# Substitutions in a minibinder against a ToxN/AbiQ family toxin

A single cysteine, on a helix beside two leucines and surrounded by charged side chains, distinguishes the site examined here. It belongs to a bacterial ToxN/AbiQ family toxin from a type III toxin-antitoxin system.

Target sequence: MIRFAFLSDTFFEDYPASRCPEIEQKRNRPYVVVFISVGERTFAIPMRSHIRHPHAFLTDKVNRCGVDYTKAVVITDEARYIDPVNQPHIRSNEFDALRGKEYRIQCGMQKYIEKYKKAKQSEKETDKLLVRCSTLQYFEEYL

The starting design was a 65-residue minibinder that met this site with two helices: GEEEIRRRFLRRLRELEESVERFEKQMRENGGSREEFIDFVALALSHLDDIEELYRDLMAEARRQ

Computed backbone of the complex, before any changes:
């Protein structure tokens, strides 16, 4: 079953834009929360719109909305970093698109992590830009 | 402060510009596929959106202080 959450104010205090500029500072952005067995870490993966790159699970191909793996964050302490009170409202079409897709999203996130790790070792400018755009640069010790 | 925020924004833009220049050099010297060009452009445009959003977030935070 897919979990949706907001991140807490404490998360954004610990990962501020001044240090982690690729991490969006929007308190009202829904995240899909999944456990990734490789590395045994919980990831929160934001739902975004107008995604221009291919590293996502799209819930709406026309508007390019979906689960954007490039902006995923690691949740080291759910009690601290997940908002326990407020629940995101997910549009019915996006909720329906995500129904039954937890394993698909877990696999997609795992594949993206592997691509990130390979890109870190590459001299290709496309790979360097992939790394620069990725929030995983702030969570490397957990990968 | 606000000046530091502006300086960080401009640094991010210069870094992206340098990435574009290095990509152009790689394509000129080594050749490249249409697929690689499309991938780079998609990432660059996405990164520009992120830099703009960062600037707006930092300026909004600064005004609250």

No experimental measurements underlie these structures or outcomes; all are computed predictions. Each step modified the incumbent, the best design up to that point. Substituted residues always belong to the binder, and the partners they touch to the target.

## Step 1: D39->E

D39, on the binder's second helix, only grazed target T126. Against the starting design, the D39->E variant won on predicted affinity by a wide margin and became the incumbent. E39 rested against T126 and formed a salt bridge with target K115, while binder E36 gained a hydrogen bond to T126. The extra methylene probably brought the carboxylate within reach of the lysine.

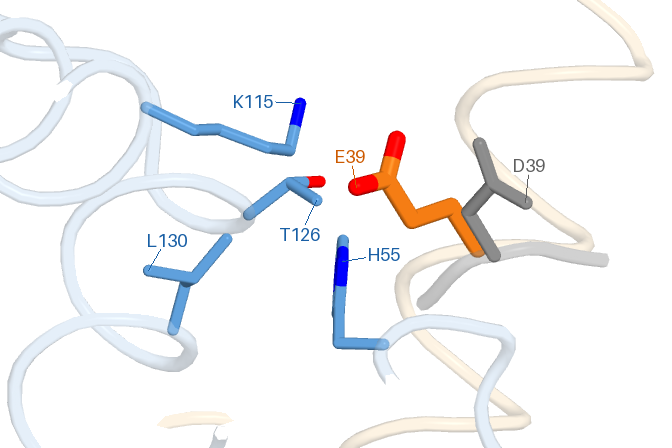
D39->E, with the old side chain gray, the new one orange, and target H55, K115, T126 and L130 blue. Dashes in these pictures mark polar contacts in a single prediction; a bond that most other predictions lack is treated as absent in the text.

## Step 2: S19->Q, E39->Y, F40->K, L54->E

Binder S19 brushed target E125 and R132, E39 paired with K115, F40 covered E125, T126 and L129, and L54 touched P21. Compared with the incumbent, the binder carrying these substitutions showed a large loss of predicted affinity. No reliable pose emerged. Removing the salt bridge and placing charges at two hydrophobic contacts could each have contributed.

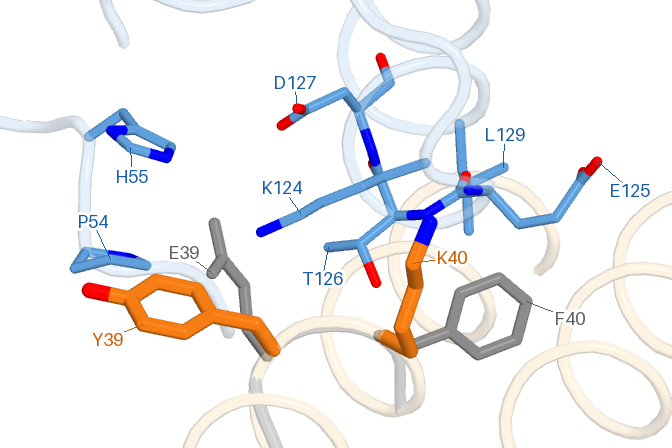
E39->Y and F40->K, laid onto the earlier pose, near target H55, E125, T126 and L129.

## Step 3: L45->Y

L45, on the second helix, lay against target R52. Of the incumbent and the L45->Y variant, the better predicted binder was by far the incumbent. The variant could not be placed confidently. Leucine can nestle along an arginine's aliphatic stem, where a larger, rigid ring may have fitted poorly.

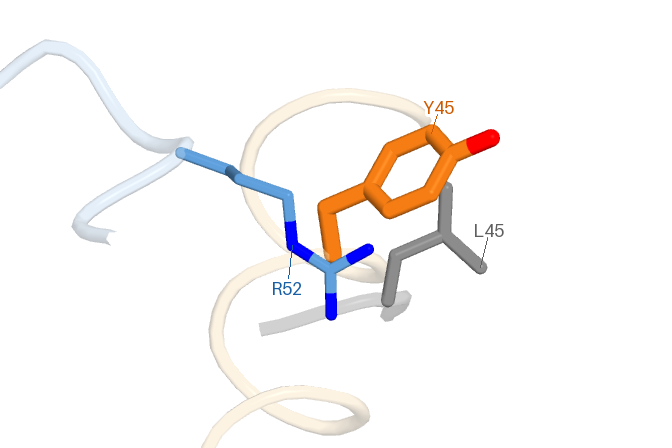
L45->Y beside target R52.

## Step 4: E15->W, E36->T, F40->S, S46->Q

Binder E15 paired with target R132, E36 hydrogen-bonded to T126, F40 lay across the helix bearing L129, and S46 skimmed R52 and H53. For this variant, computed affinity declined sharply. No dependable complex was obtained. Losing the phenyl ring was a plausible cause, though inseparable from the other changes.

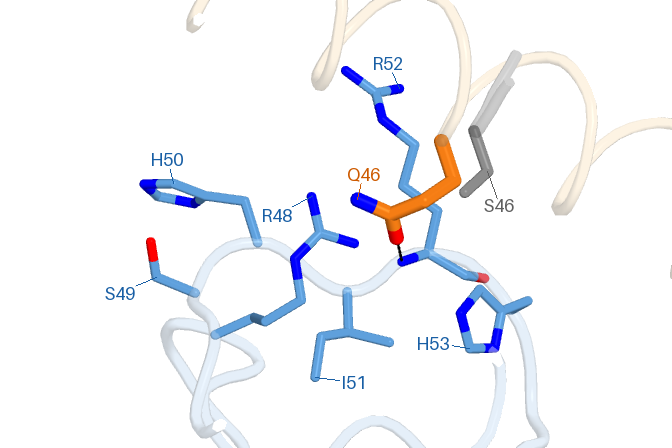
S46->Q beside target R48 through H53.

## Step 5: R8->W, S46->Y, D49->Q, E53->R

Binder R8 hydrogen-bonded to the backbone of target A17, and S46 made little contact. D49 formed a salt bridge with R52, as did E53 with K26 and R29. These substitutions were predicted to leave binding about as tight, and the incumbent stayed.

W8 met target P21, Y46 lay along I51 to H53 and hydrogen-bonded to R48 and D68, and Q49 hydrogen-bonded to R52 and the H50 backbone. These gains may have offset the lost salt bridges and the repulsion between binder R53 and target R48.

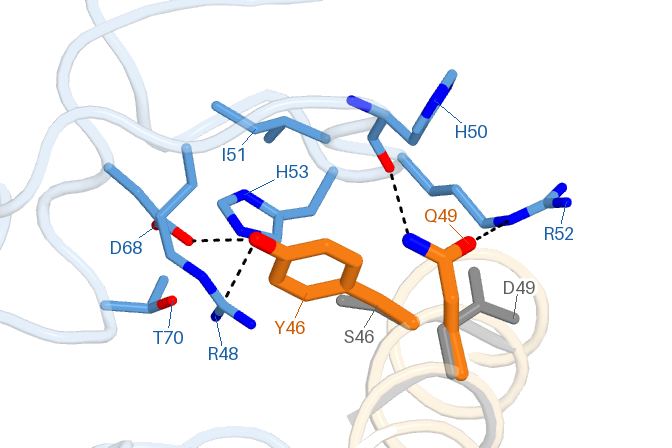
S46->Y and D49->Q among target R48, H50, R52, H53 and D68.

## Step 6: F40->M

The ring of F40 rested on target E125, T126 and L129. Against the incumbent, the F40->M variant lost heavily on predicted affinity. Its pose was uncertain. Because methionine is also nonpolar, this isolated change suggested that the broad, rigid shape of phenylalanine mattered.

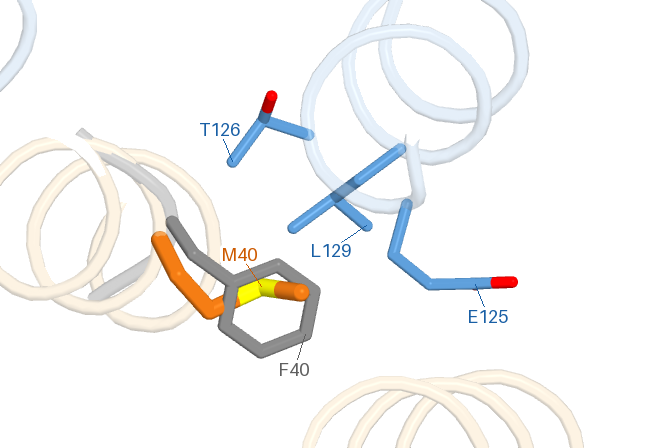
F40->M against target E125, T126 and L129.

## Step 7: H47->R

In the incumbent, H47 on the second helix touched target C133. By comparison, the binder carrying H47->R showed a gain in predicted affinity and was carried forward. R47 kept the cysteine contact, lay against target R132 and E22, and formed a salt bridge with the latter. Its length and positive charge probably let it span the gap between the target's helix and this acidic loop residue.

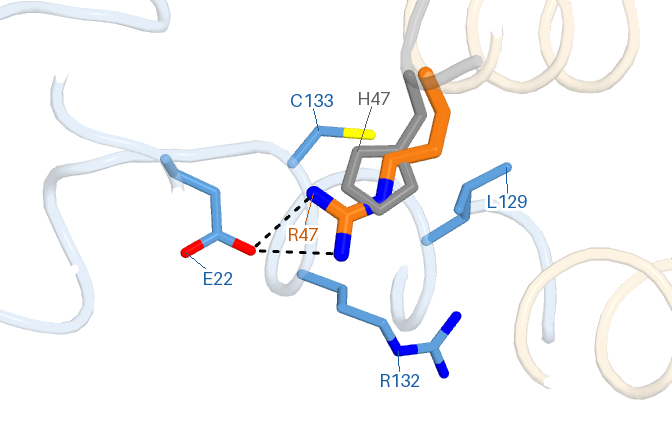
H47->R among target E22, L129, R132 and C133.

## Step 8: E36->W, L43->T, L45->W, R47->M

Binder E36 engaged target K124 and T126, L43 sat on L129 and L130, L45 touched R52, and R47 paired with E22. Of the two designs, the incumbent was predicted to be much the better binder. All four new residues still made contact, but the salt bridges to K124 and E22 disappeared, as did that between binder E39 and target K115. These losses, with a polar threonine facing the leucines, may explain the decline.

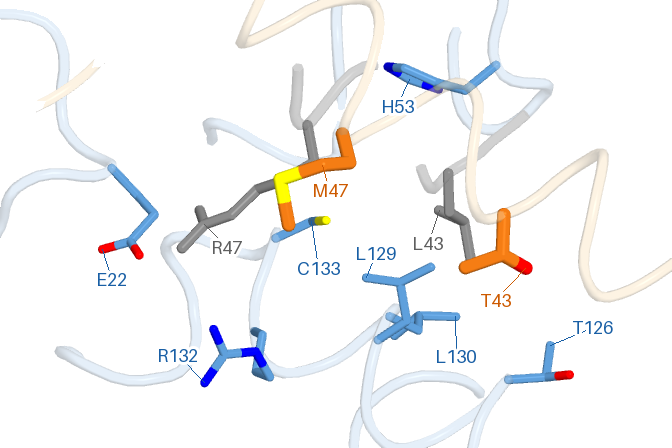
L43->T and R47->M near target E22, T126, L129, L130 and C133.

## Step 9: R7->A, K25->R, N30->E, E52->I

R7, K25 and N30 on the first helix and E52 on the second had no persistent target contact. Together, the substitutions were predicted to leave the binder binding more tightly, and all four entered the incumbent. The new residues also lacked steady contacts, although binder E15 gained a salt bridge with target R132, and binder D50 no longer lay near the like-charged target E24. The contacts offered no direct explanation.

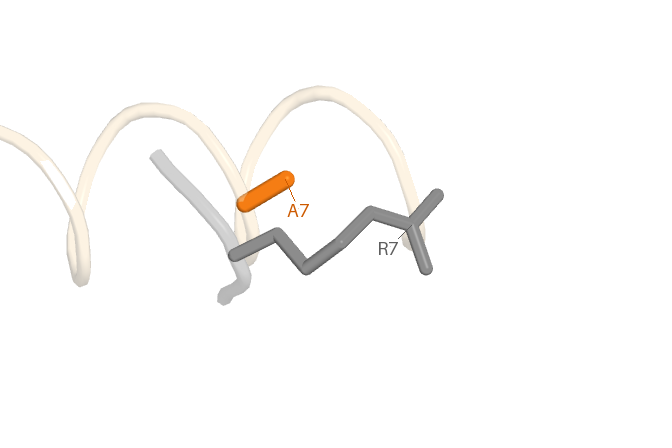
R7->A, with no target residue close enough to be drawn.

## Step 10: L16->M

L16, on the first helix, scarcely reached target L129. For the L16->M variant, modelled affinity held roughly steady, so leucine was retained. M16 settled against L129, and binder R47 shifted its packing from target E22 to R132, apparently with little net benefit.

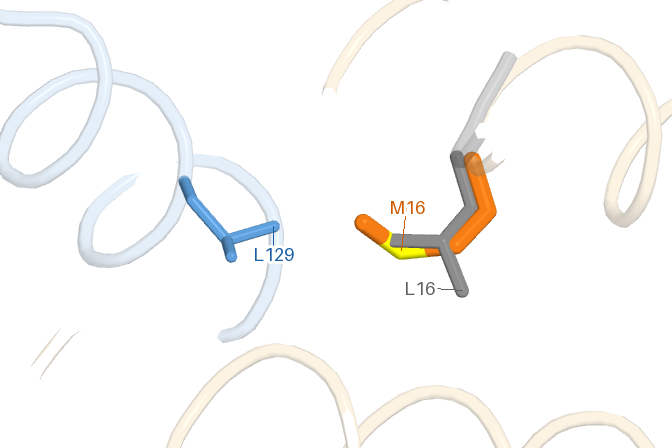
L16->M beside target L129.

## Step 11: L16->F, E36->M, L43->I, L45->P

Binder L16 grazed target L129, E36 hydrogen-bonded to T126, L43 contacted L129 and L130, and L45 met R52. Against the incumbent, this variant lost substantially on computed affinity. No trustworthy pose resulted. Proline may have disrupted the second helix, but its effect was not isolated.

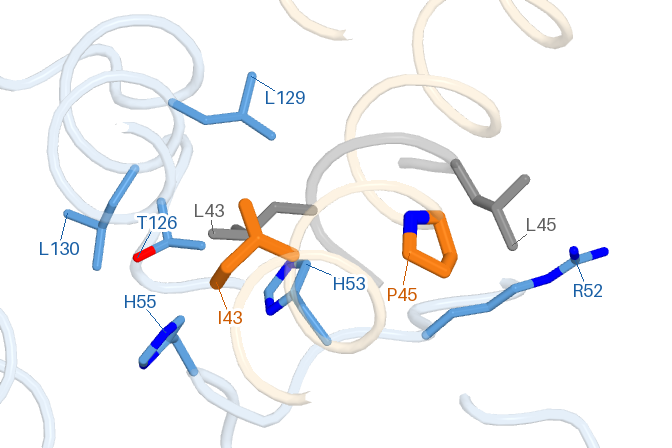
L43->I and L45->P near target R52, H53, L129 and L130.

## Step 12: D49->E

D49, on the second helix, formed a salt bridge with target R52. Compared with the incumbent, the binder carrying D49->E showed essentially no change in predicted affinity and was not kept. E49 made the same bridge, suggesting that the flexible arginine accommodated either length of acid.

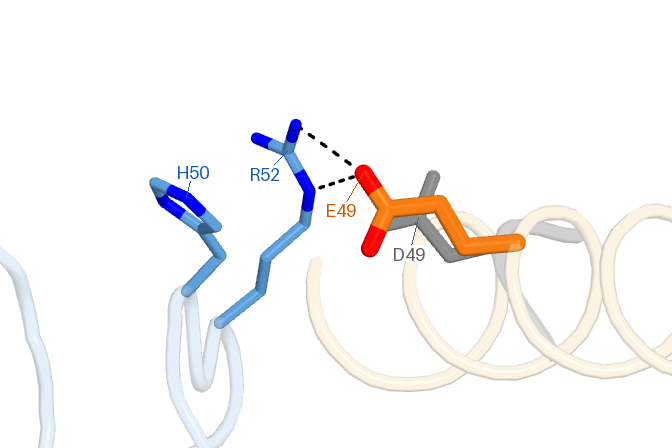
D49->E beside target H50 and R52.

## Step 13: S46->V, R47->M, D49->Q, E53->R

Binder S46 lightly touched target R52 and H53, while R47, D49 and E53 paired with target E22, R52 and K26, respectively. Of the two designs, the better predicted binder was the incumbent. V46 contacted H53 and C133, and R53 paired with E24 but approached the positive R48. All three original bridges were lost, along with that from binder D57 to target K26, which probably outweighed the additions.

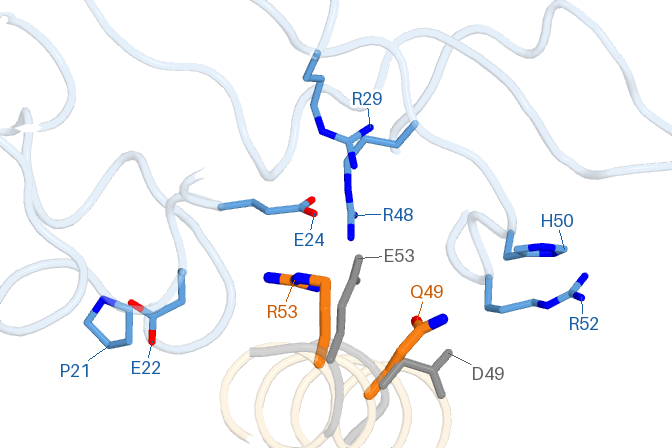
E53->R and D49->Q near target E24, R29, R48, H50 and R52.

## Step 14: S19->Y, Q26->K, E39->H, L45->E

Binder S19 brushed target E125, Q26 hydrogen-bonded to the E123 and E125 backbone, E39 engaged H55, K115 and T126, and L45 touched R52. These substitutions were predicted to leave the binder binding far less tightly. Its placement was unresolved, though disruption of the polar contacts of Q26 and E39 was a reasonable suspect.

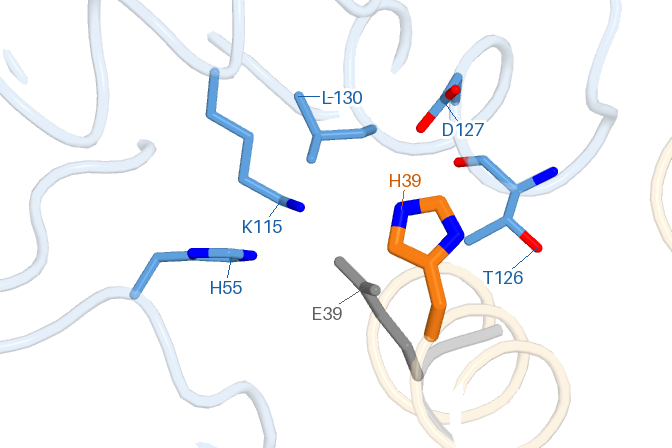
E39->H, laid onto the earlier pose, near target H55, K115 and T126.

## Step 15: R22->L

R22, on the first helix, lay along target E125 and formed a salt bridge with it. For the R22->L variant, predicted affinity was about level, and the incumbent remained. L22 preserved the packing without the charge, and binder R12 lost its bridge to target E22. The R22 ion pair therefore seemed dispensable.

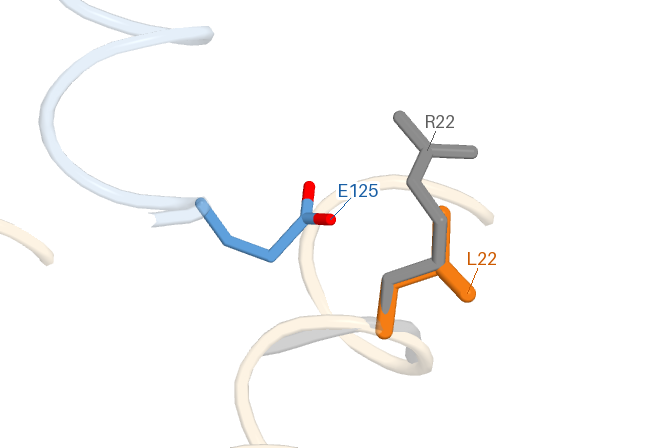
R22->L beside target E125.

## Step 16: Q26->E, E39->D, S46->F, R47->H

Binder Q26 held the target backbone at E123 and E125, E39 paired with K115, S46 skimmed R52 and H53, and R47 paired with E22. Against the incumbent, the variant lost by a wide margin on predicted affinity. It had no convincing pose. Two favorable substitutions had been reversed, and E26 lacked glutamine's hydrogen-bond donor, but the blame could not be apportioned.

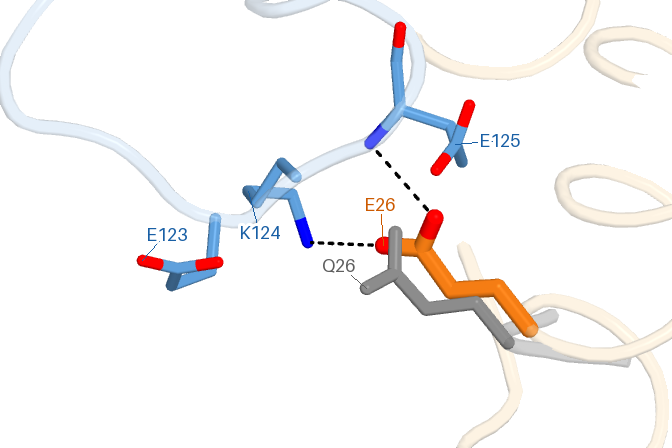
Q26->E beside target E123, K124 and E125.

## Step 17: L43->Q, A44->K, R47->K, D49->V

Binder L43 rested on target L129 and L130, A44 grazed L129, R47 touched E22 and C133, and D49 paired with R52. Relative to the incumbent, the binder carrying these substitutions showed a steep loss of modelled affinity. The bound arrangement was uncertain. Polar groups beside the target's leucines and removal of the acid facing R52 may both have been costly.

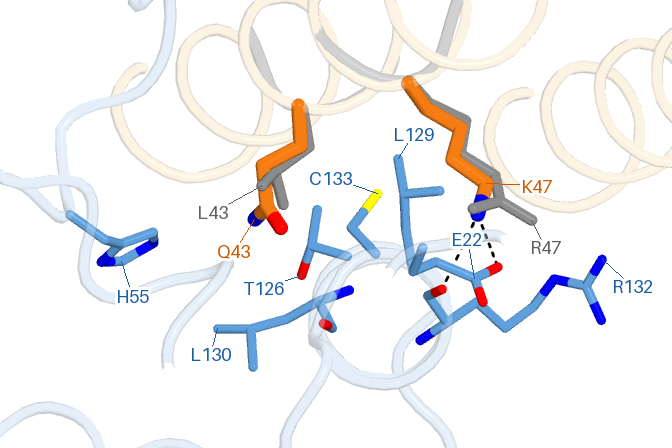
L43->Q and R47->K near target E22, L129, L130 and C133.

## The resulting design and the target's preferences

The best design overall came from step 9 and was predicted to bind far better than the start. It carried R7->A, K25->R, N30->E, D39->E, H47->R and E52->I.

Final sequence: GEEEIRARFLRRLRELEESVERFERQMREEGGSREEFIEFVALALSRLDDIIELYRDLMAEARRQ

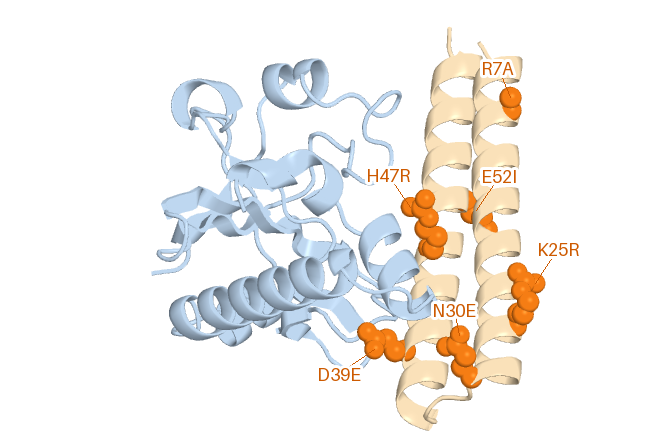
The final complex, with the target pale blue, the binder pale orange, and side chains that differ from the start as orange spheres.

The predictions favored a nonpolar center, with binder F40 and L43 against the target helix bearing L129 and L130, and L45 along target R52. Around it, they favored charges with sufficient reach: glutamate at position 39 for target K115, and arginine at 47 for target E22. Binder Q26 held the target backbone, and acids at 49, 50, 53 and 57 faced target R52, R48, K71 and K26. Support for L43, Q26 and the need for these acids came only from contacts and combined substitutions.

Methionine at 16, leucine at 22 and glutamate at 49 were tolerated, whereas methionine at 40 and tyrosine at 45 were each strongly disfavored. Less directly, the predictions argued against polar residues in the nonpolar center, proline in the second helix, and giving up several salt bridges without compensating contacts.